The target is a 2Fe-2S iron-sulfur cluster binding domain-containing protein from Eubacteriales.

Target sequence: MNDYRITDGATGEAFLCHSDENLLAAMRRSGKGPIKTGCFGGGCGVCKVRISDGRYHVFKKMSRAHISPEEEEQSIVLACCVKPLSNITLIKA

Starting nanobody, numbered sequentially along the chain: QVQLQESGGGLVQPGGSLRLSCAASGRTSSITNVSWFRQAPGKEREFVAVASWNGDNAFYADSVQGRFTVSRDDAKNTVYLQMNSLKPEDTAVYYCAIKLRSPDGVVSTYWGQGTQVTVSA

The predicted pose of the binder on its target:
Amino acid sequence: MNDYRITDGATGEAFLCHSDENLLAAMRRSGKGPIKTGCFGGGCGVCKVRISDGRYHVFKKMSRAHISPEEEEQSIVLACCVKPLSNITLIKA
Amino acid sequence: QVQLQESGGGLVQPGGSLRLSCAASGRTSSITNVSWFRQAPGKEREFVAVASWNGDNAFYADSVQGRFTVSRDDAKNTVYLQMNSLKPEDTAVYYCAIKLRSPDGVVSTYWGQGTQVTVSA
């Protein structure tokens, strides 16, 4: 099991995410990252982030009600649907 | 596999303009977007802009909004960064990067070599 460093590209703040853990779970566990308020559950549309750097796996289908095909092309994802495969940098969507 | 070739950097006076190019070759069908980043000496690499590979939308960092524009030439598989109203703070090595999406949902980032832009007062 690998731990990856996830960096908020706007603040430089970083936290660890396990390779078998989704990004939202890691943010909630650490209290860090760009999503700090308002989300009442994983998989809701409020967990959008843009991945600027890194390798990741979209392991869960993302609803088009929350992520348009165009948003996905620009690396906007739902943090609950993504697991890291390398260190990751996030920025605002 | 995909290869990236960046060009167009150079020395320019404040208020001037440059156009950077990022040409992709090889297996380009899996590219989802092209991004521009920059890194000034002693600083972390920062996001500048991203453009969809297959569409017309782009997103810009606040520091360059209204001054920089992304465009593309589909026949040449080339993305451009037009930089207008350049300031000394825009001095950096500029990188293009692509995102590739595999059929199993893995997305990877591949980086170009970088091109130097210098805006001297």
């Amino acid at each position: 099991m690998n731990d990856y460093r996830i960096t908020d590209g706007a603040t430089g703040e970083a936290f660890l995410c396990h390779s078998d853990e989704n990004l939202l779970a890691a943010m909630r566990r650490s209290g860090k990252g760009p999503i700090k308020t308002g989300c009442f559950g994983g998989g809701c549309g409020v967990c959008k982030v843009r991945i600027s750097d890194g390798r990741y796996h979209v392991f869960k289908k993302m609803s088009r009600a929350h992520i348009s095909p165009e948003e996905e092309e620009q690396s906007i994802v739902l943090a609950c649907c993504v697991k890291p495969l390398s260190n990751i940098t996030l920025i605002k969507a | 596999q995909v290869q990236l070739q960046e060009s167009g950097g150079g020395l320019v006076q404040p208020g001037g303009s440059l156009r950077l190019s990022c040409a992709a070759s090889g297996r380009t069908s899996s590219i989802t977007n092209v991004s521009w980043f920059r890194q000034a000496p002693g600083k972390e690499r920062e996001f500048v802009a991203v453009a969809s590979w297959n569409g017309d939308n782009a997103f810009y960092a606040d520091s360059v909004q209204g001054r920089f524009t992304v465009s593309r030439d589909d026949a040449k598989n080339t993305v451009y960064l037009q930089m207008n109203s350049l300031k000394p703070e825009d001095t950096a090595v500029y990188y293009c990067a692509i995102k590739l999406r595999s059929p199993d949902g893995v997305v990877s980032t591949y980086w170009g070599q970088g091109t130097q832009v210098t805006v001297s007062a």

Every structure and every verdict on binding here comes from a computed prediction, not from measurement.

## Step 1: Positions 33, 101 and 108

Swapping in N33→P, R101→K and S108→D leaves a far weaker predicted binder. In the starting design, N33 in CDR1 hydrogen-bonds to target S75 and the E73 backbone. In CDR3, R101 forms a salt bridge with target E72, and S108 hydrogen-bonds to target R55. The variant cannot be placed reliably on the target, so its contacts cannot tell us which substitution is responsible. The starting design stays.

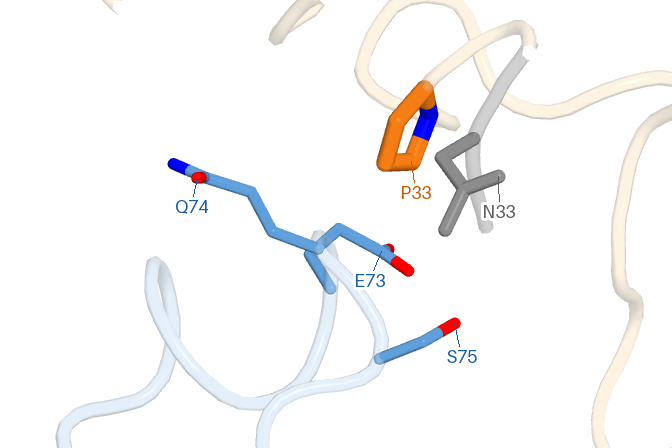
N33→P beside target E73, Q74 and S75, with the old side chain gray, the new one orange and target residues blue. These views use one predicted model apiece and draw its polar contacts as dashes; only those that persist from model to model count as bonds in the text.

## Step 2: Tryptophan at 33

On its own, N33→W seems to hurt predicted binding. The indole lies against target E70 and E73, replacing the asparagine's hydrogen bonds. The nanobody shifts, and its S52 loses a hydrogen bond to target Q74, while F37 leaves target S52. The ring is probably too bulky for the original fit, and it is not kept.

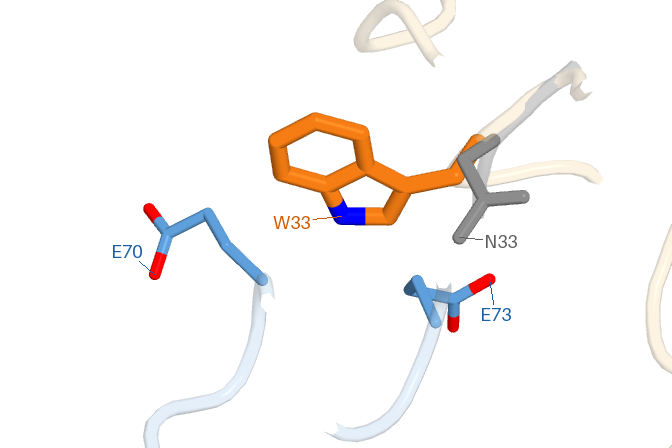
N33→W near target E70 and E73, with the old binder laid onto the new pose.

## Step 3: Positions 28, 99 and 108

Together, T28→I, K99→L and S108→D are predicted to help binding. In CDR3, K99 hydrogen-bonds to the backbone of target S52, whereas leucine packs against target S52 and D53. D108 turns a hydrogen bond with target R55 into a salt bridge, a natural pairing for an arginine. Position 28 makes no lasting contact in either form.

The pose shifts too, with N33 now bonding to the backbone of target I51 and Q74. The CDR3 changes look the likelier contributors, but neither is isolated. All three substitutions are carried forward.

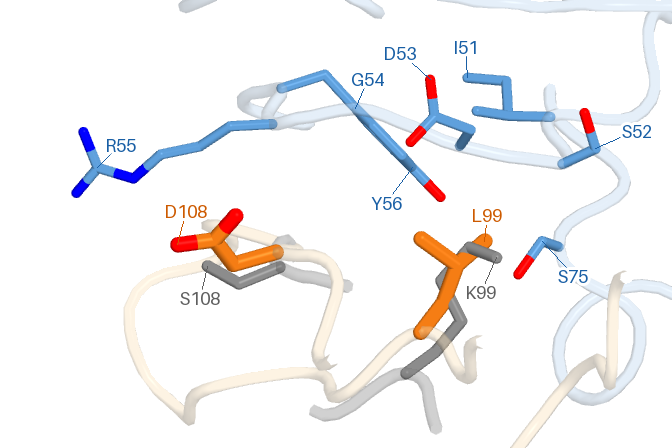
K99→L and S108→D with target residues including S52, D53 and R55.

## Step 4: Positions 51, 52 and 105

The variant with A51→L, S52→A and G105→A is modelled to bind less tightly than the best design so far. In CDR2, A51 only grazes target R50, and leucine finds no steady partner. A52 packs against target Q74, which the serine merely brushes, while nearby N57 loses its hydrogen bonds to target R50 and Q74. In CDR3, A105 keeps glycine's backbone bond to target V58. This suggests a disturbed CDR2, though the effects cannot be separated, and none of the three is kept.

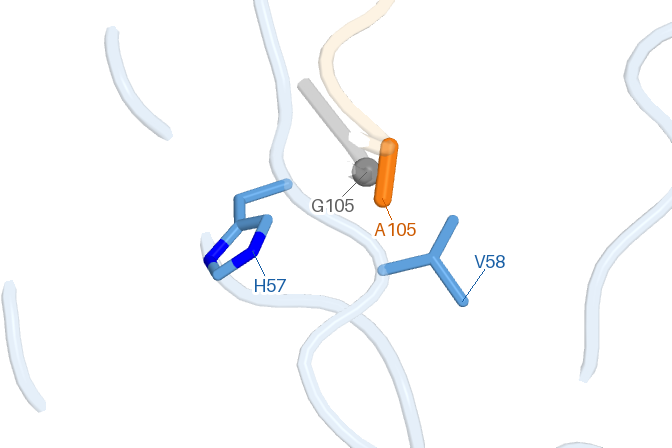
G105→A beside target H57 and V58.

## Step 5: Aspartate at 57

With N57→D, the predicted interface is far worse than that of the best design so far. This CDR2 asparagine bonds to target R50 through its backbone, and both hydrogen-bonds to and rests against target Q74. Aspartate trades all this for a salt bridge with R50, and binder F59 comes away from target A10 and K92. The new charge pair apparently does not repay those losses, so asparagine stays.

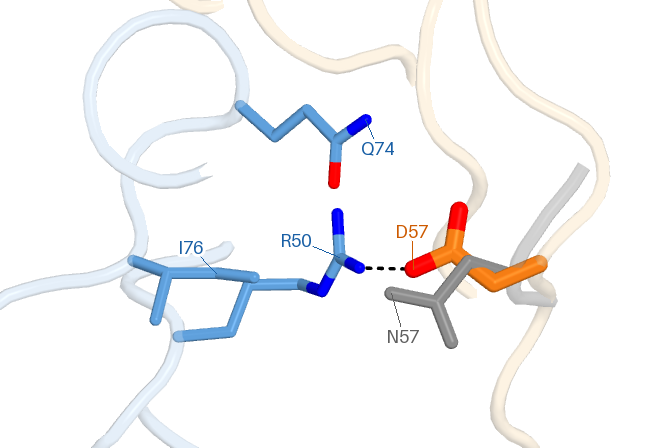
N57→D with target R50, Q74 and I76.

## Step 6: Leucine at 31

Swapping in I31→L gives a stronger predicted binder. Isoleucine at this CDR1 position has no steady contact, but leucine lies against target E70 and E73, and binder S29 gains a hydrogen bond to E73. Moving the branch one carbon outward plausibly lets the side chain meet the nonpolar stems of these helical glutamates. Although T32 loses its bond to target S75, this becomes the best design so far.

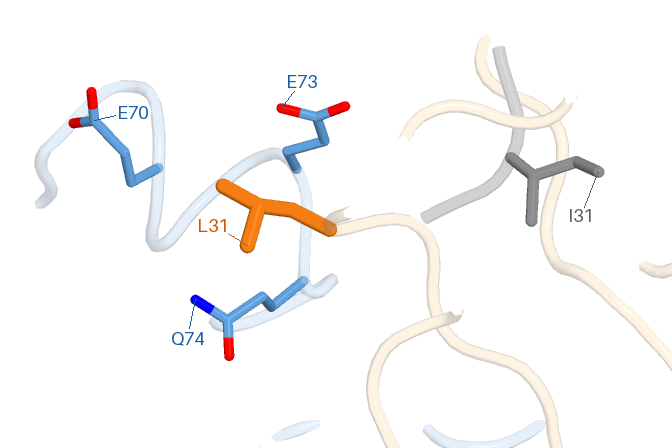
I31→L near target E70, E73 and Q74, with the old binder laid onto the new pose.

## Step 7: Serine at 57

N57→S looks neutral for predicted binding. Serine reproduces the asparagine's backbone bond to target R50 and its hydrogen bond to target Q74. Set beside the aspartate result, this suggests that a small, uncharged polar side chain suits the position. With no gain, N57 remains.

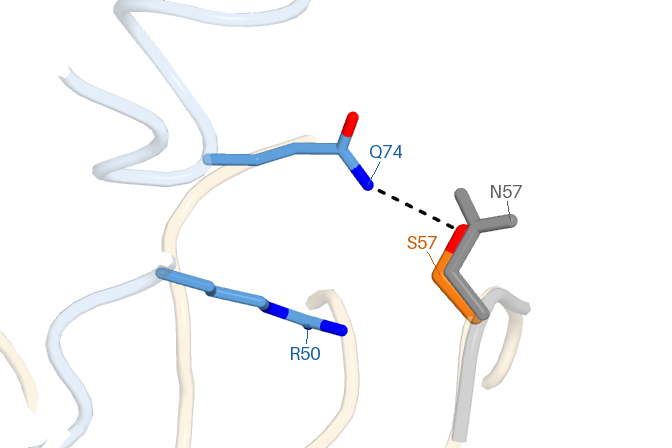
N57→S with target R50 and Q74.

## Step 8: Positions 57, 99 and 101

The combination of N57→D, L99→N and R101→K is expected to hurt binding. This time D57 keeps the asparagine's hydrogen bonds. N99 bonds to the backbone of target S52 where leucine packs, and K101 replaces arginine's bonds to the target E72 and E73 backbone with a salt bridge to E72.

Further along CDR3, G105 and V107 lose their backbone pairing with target V58 and Y56. That loosening may explain the result, but it cannot be assigned to one substitution. The set is dropped.

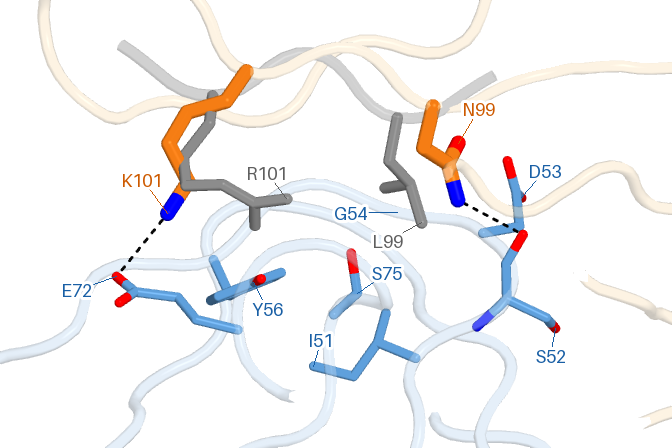
L99→N and R101→K with target residues including S52, Y56 and E72.

## Step 9: Positions 29, 35 and 50

The complex carrying S29→A, S35→R and V50→W is predicted to be far less tight than that of the best design so far. Alanine cannot make serine's hydrogen bond to target E73. R35 gives up a bond to the backbone of target S52 and reaches target S75, while W50 keeps valine's contact with target R50 but not with S52. L31 also leaves the target helix. Crowding by the two large side chains is a reasonable guess, and nothing is carried forward.

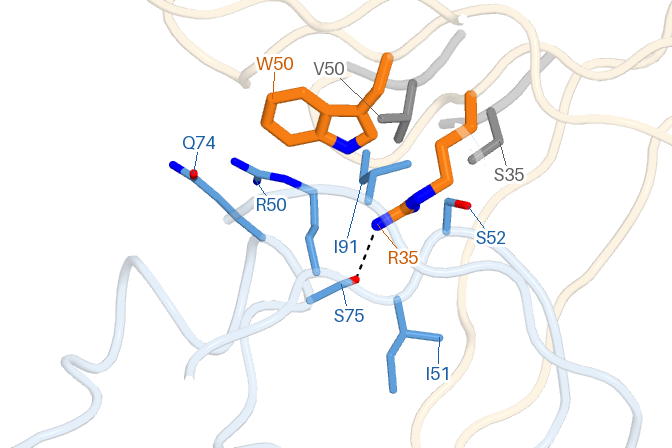
V50→W and S35→R with target residues including R50, S52 and S75.

## Step 10: Tyrosine at 32

For T32→Y, the computed interface is worse than that of the best design so far. Threonine hardly reaches target E73, whereas tyrosine packs against target Q74 and bonds to target R50 through its backbone. Its CDR1 neighbours seem to pay for this: L31 loses target E70 and E73, and N33 loses a bond to R50. Threonine is retained.

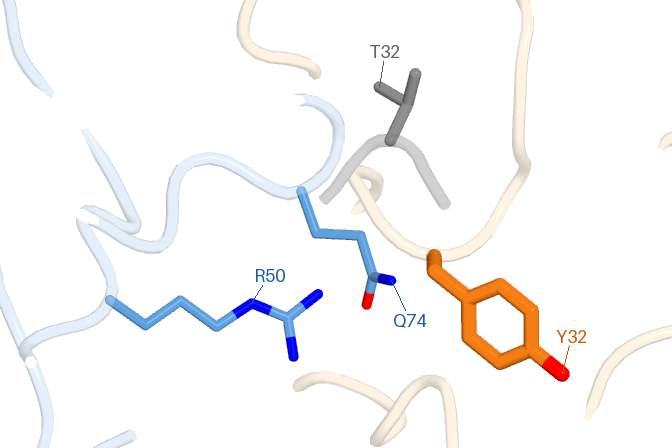
T32→Y near target R50 and Q74, with the old binder laid onto the new pose.

## Step 11: Alanine at 106

Swapping in V106→A leaves predicted binding about the same. Valine in CDR3 covers target R55, H57 and L85, while alanine reaches only R55, and G105 loses its bond to target V58. Binder S102 and D104 gain a hydrogen bond and a salt bridge, respectively, with R55, which may compensate. Valine stays.

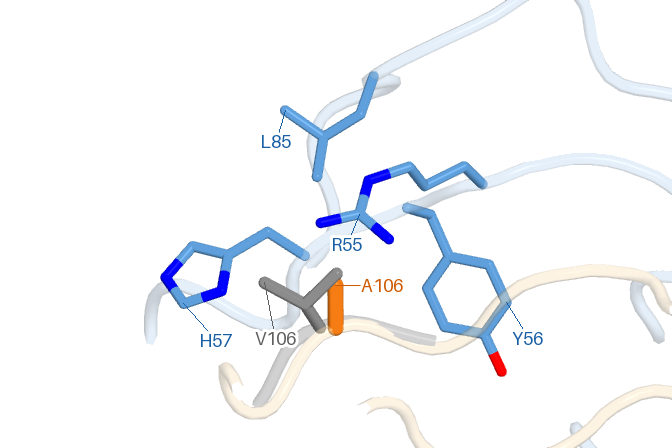
V106→A with target R55, Y56, H57 and L85.

## Step 12: Valine at 52

S52→V in the binder seems to hurt predicted binding badly. Serine sits just within reach of target R50 and Q74, and valine presses against R50. Meanwhile N33 loses its bonds to target R50 and I51, and S35 loses its bond to target S52. A branched, nonpolar group probably disrupts this polar network, and the substitution is dropped.

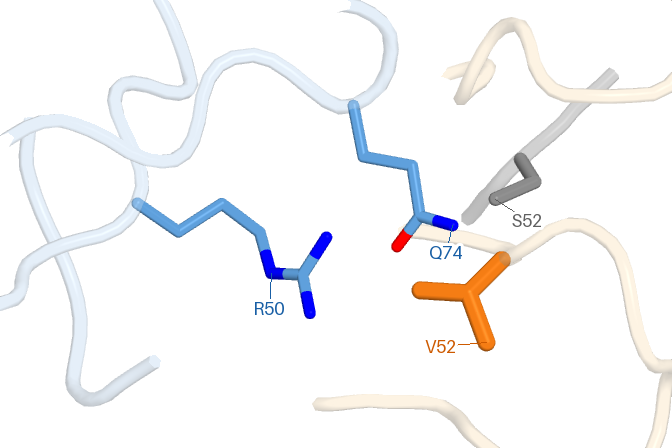
Binder S52→V beside target R50 and Q74.

## Step 13: Asparagine at 35

S35→N appears to matter little for predicted binding. Asparagine keeps serine's bond to the backbone of target S52 and adds further hydrogen bonding and packing there. Elsewhere gains and losses seem to cancel: F37 picks up target S52, for example, as V50 lets go of it. S35 remains.

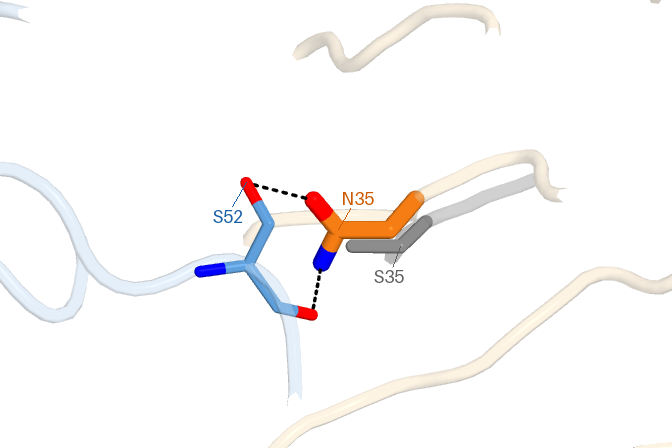
S35→N beside target S52.

## Step 14: Positions 31, 105 and 108

The variant with L31→I, G105→T and D108→G is predicted to bind far less tightly than the best design so far. Beforehand, L31 rests on target E70 and E73, G105 pairs with the target V58 backbone, and D108 lies against target R55. No trustworthy pose emerges afterwards, so the contacts cannot identify the cause. All three are discarded.

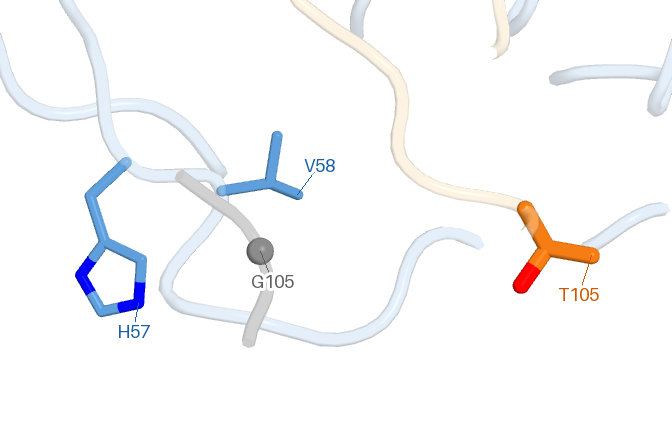
G105→T near target H57 and V58, with the variant laid onto the earlier design's pose.

## Step 15: Positions 105, 107 and 108

With G105→V, V107→L and D108→G, the modelled interface is far worse than that of the best design so far. G105 and V107 pair backbone to backbone with target V58 and Y56, and D108 packs against target R55. Their replacements make only glancing contacts. D104 now pairs with V58, and V106 moves from target H57 and L85 to Y56, suggesting that CDR3 has slipped along the target strand. The set is not kept.

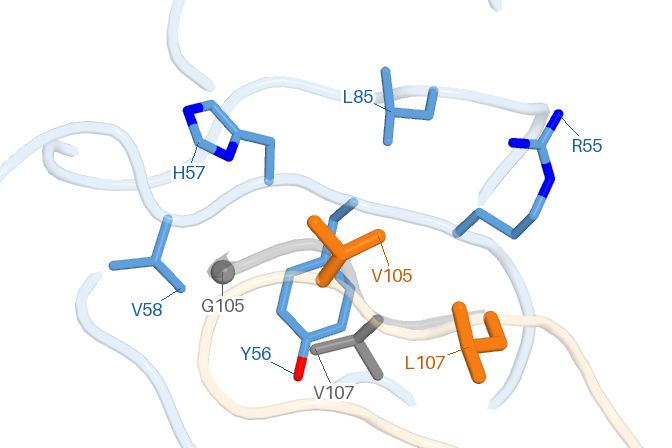
G105→V and V107→L with target R55, Y56, H57, V58 and L85.

## Step 16: Alanine at 33

Swapping in N33→A makes a stronger predicted binder. Asparagine hydrogen-bonds to target R50 and the backbone of I51 and Q74. Alanine retains only the packing against Q74, which L31 now reaches too. Perhaps those bonds barely repay the cost of stripping water from the amide, and a methyl group lets CDR1 settle more comfortably. That would also fit the decline with tryptophan. The substitution is kept.

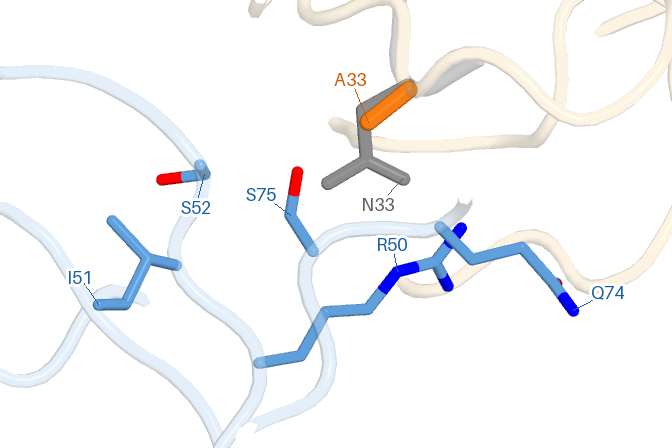
N33→A with target residues including R50, I51 and Q74.

## What the target wants

The best design overall carries T28→I, I31→L, N33→A, K99→L and S108→D. It is predicted to bind far better than the starting nanobody, with a confidently modelled interface.

Final sequence: QVQLQESGGGLVQPGGSLRLSCAASGRISSLTAVSWFRQAPGKEREFVAVASWNGDNAFYADSVQGRFTVSRDDAKNTVYLQMNSLKPEDTAVYYCAILLRSPDGVVDTYWGQGTQVTVSA

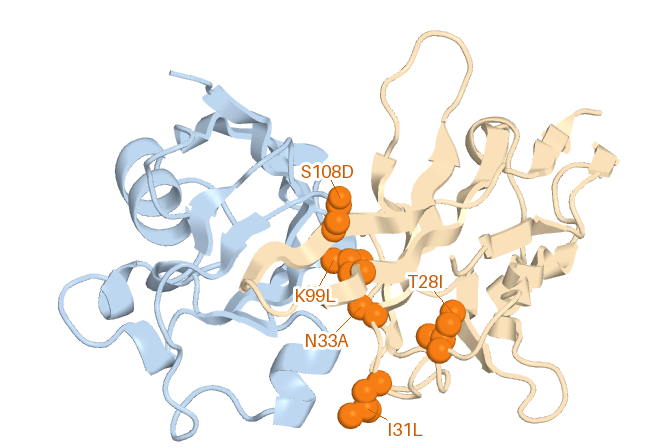
The final complex, with the target pale blue, the binder pale orange and the side chains that differ from the start as orange spheres.

The predictions favor a CDR3 lying along target residues 54 to 58, held by backbone bonds from G105, V107 and T109. Nonpolar L99 against target I51, S52 and D53, and acidic D108 beside target R55, suit this arrangement, though they arrive together and neither has separate credit. Position 106 accepts valine or alanine.

Near the target helix, they favor leucine at binder 31 and a small side chain at 33, with S29 bonding to target E73. Around target R50, S52 and Q74, they favor compact, uncharged polar residues: serine at binder 52, and serine or asparagine at 35 and 57. The binder's aromatic F37, F47, F59 and W111 supply further packing, but no step tests them.

The predictions disfavor large rings at binder 32 or 33, valine at 52, aspartate at 57, and combinations that unpair the CDR3 backbone. Several of these gain a local contact while losing others, so a substitution is best judged by what happens across the whole interface.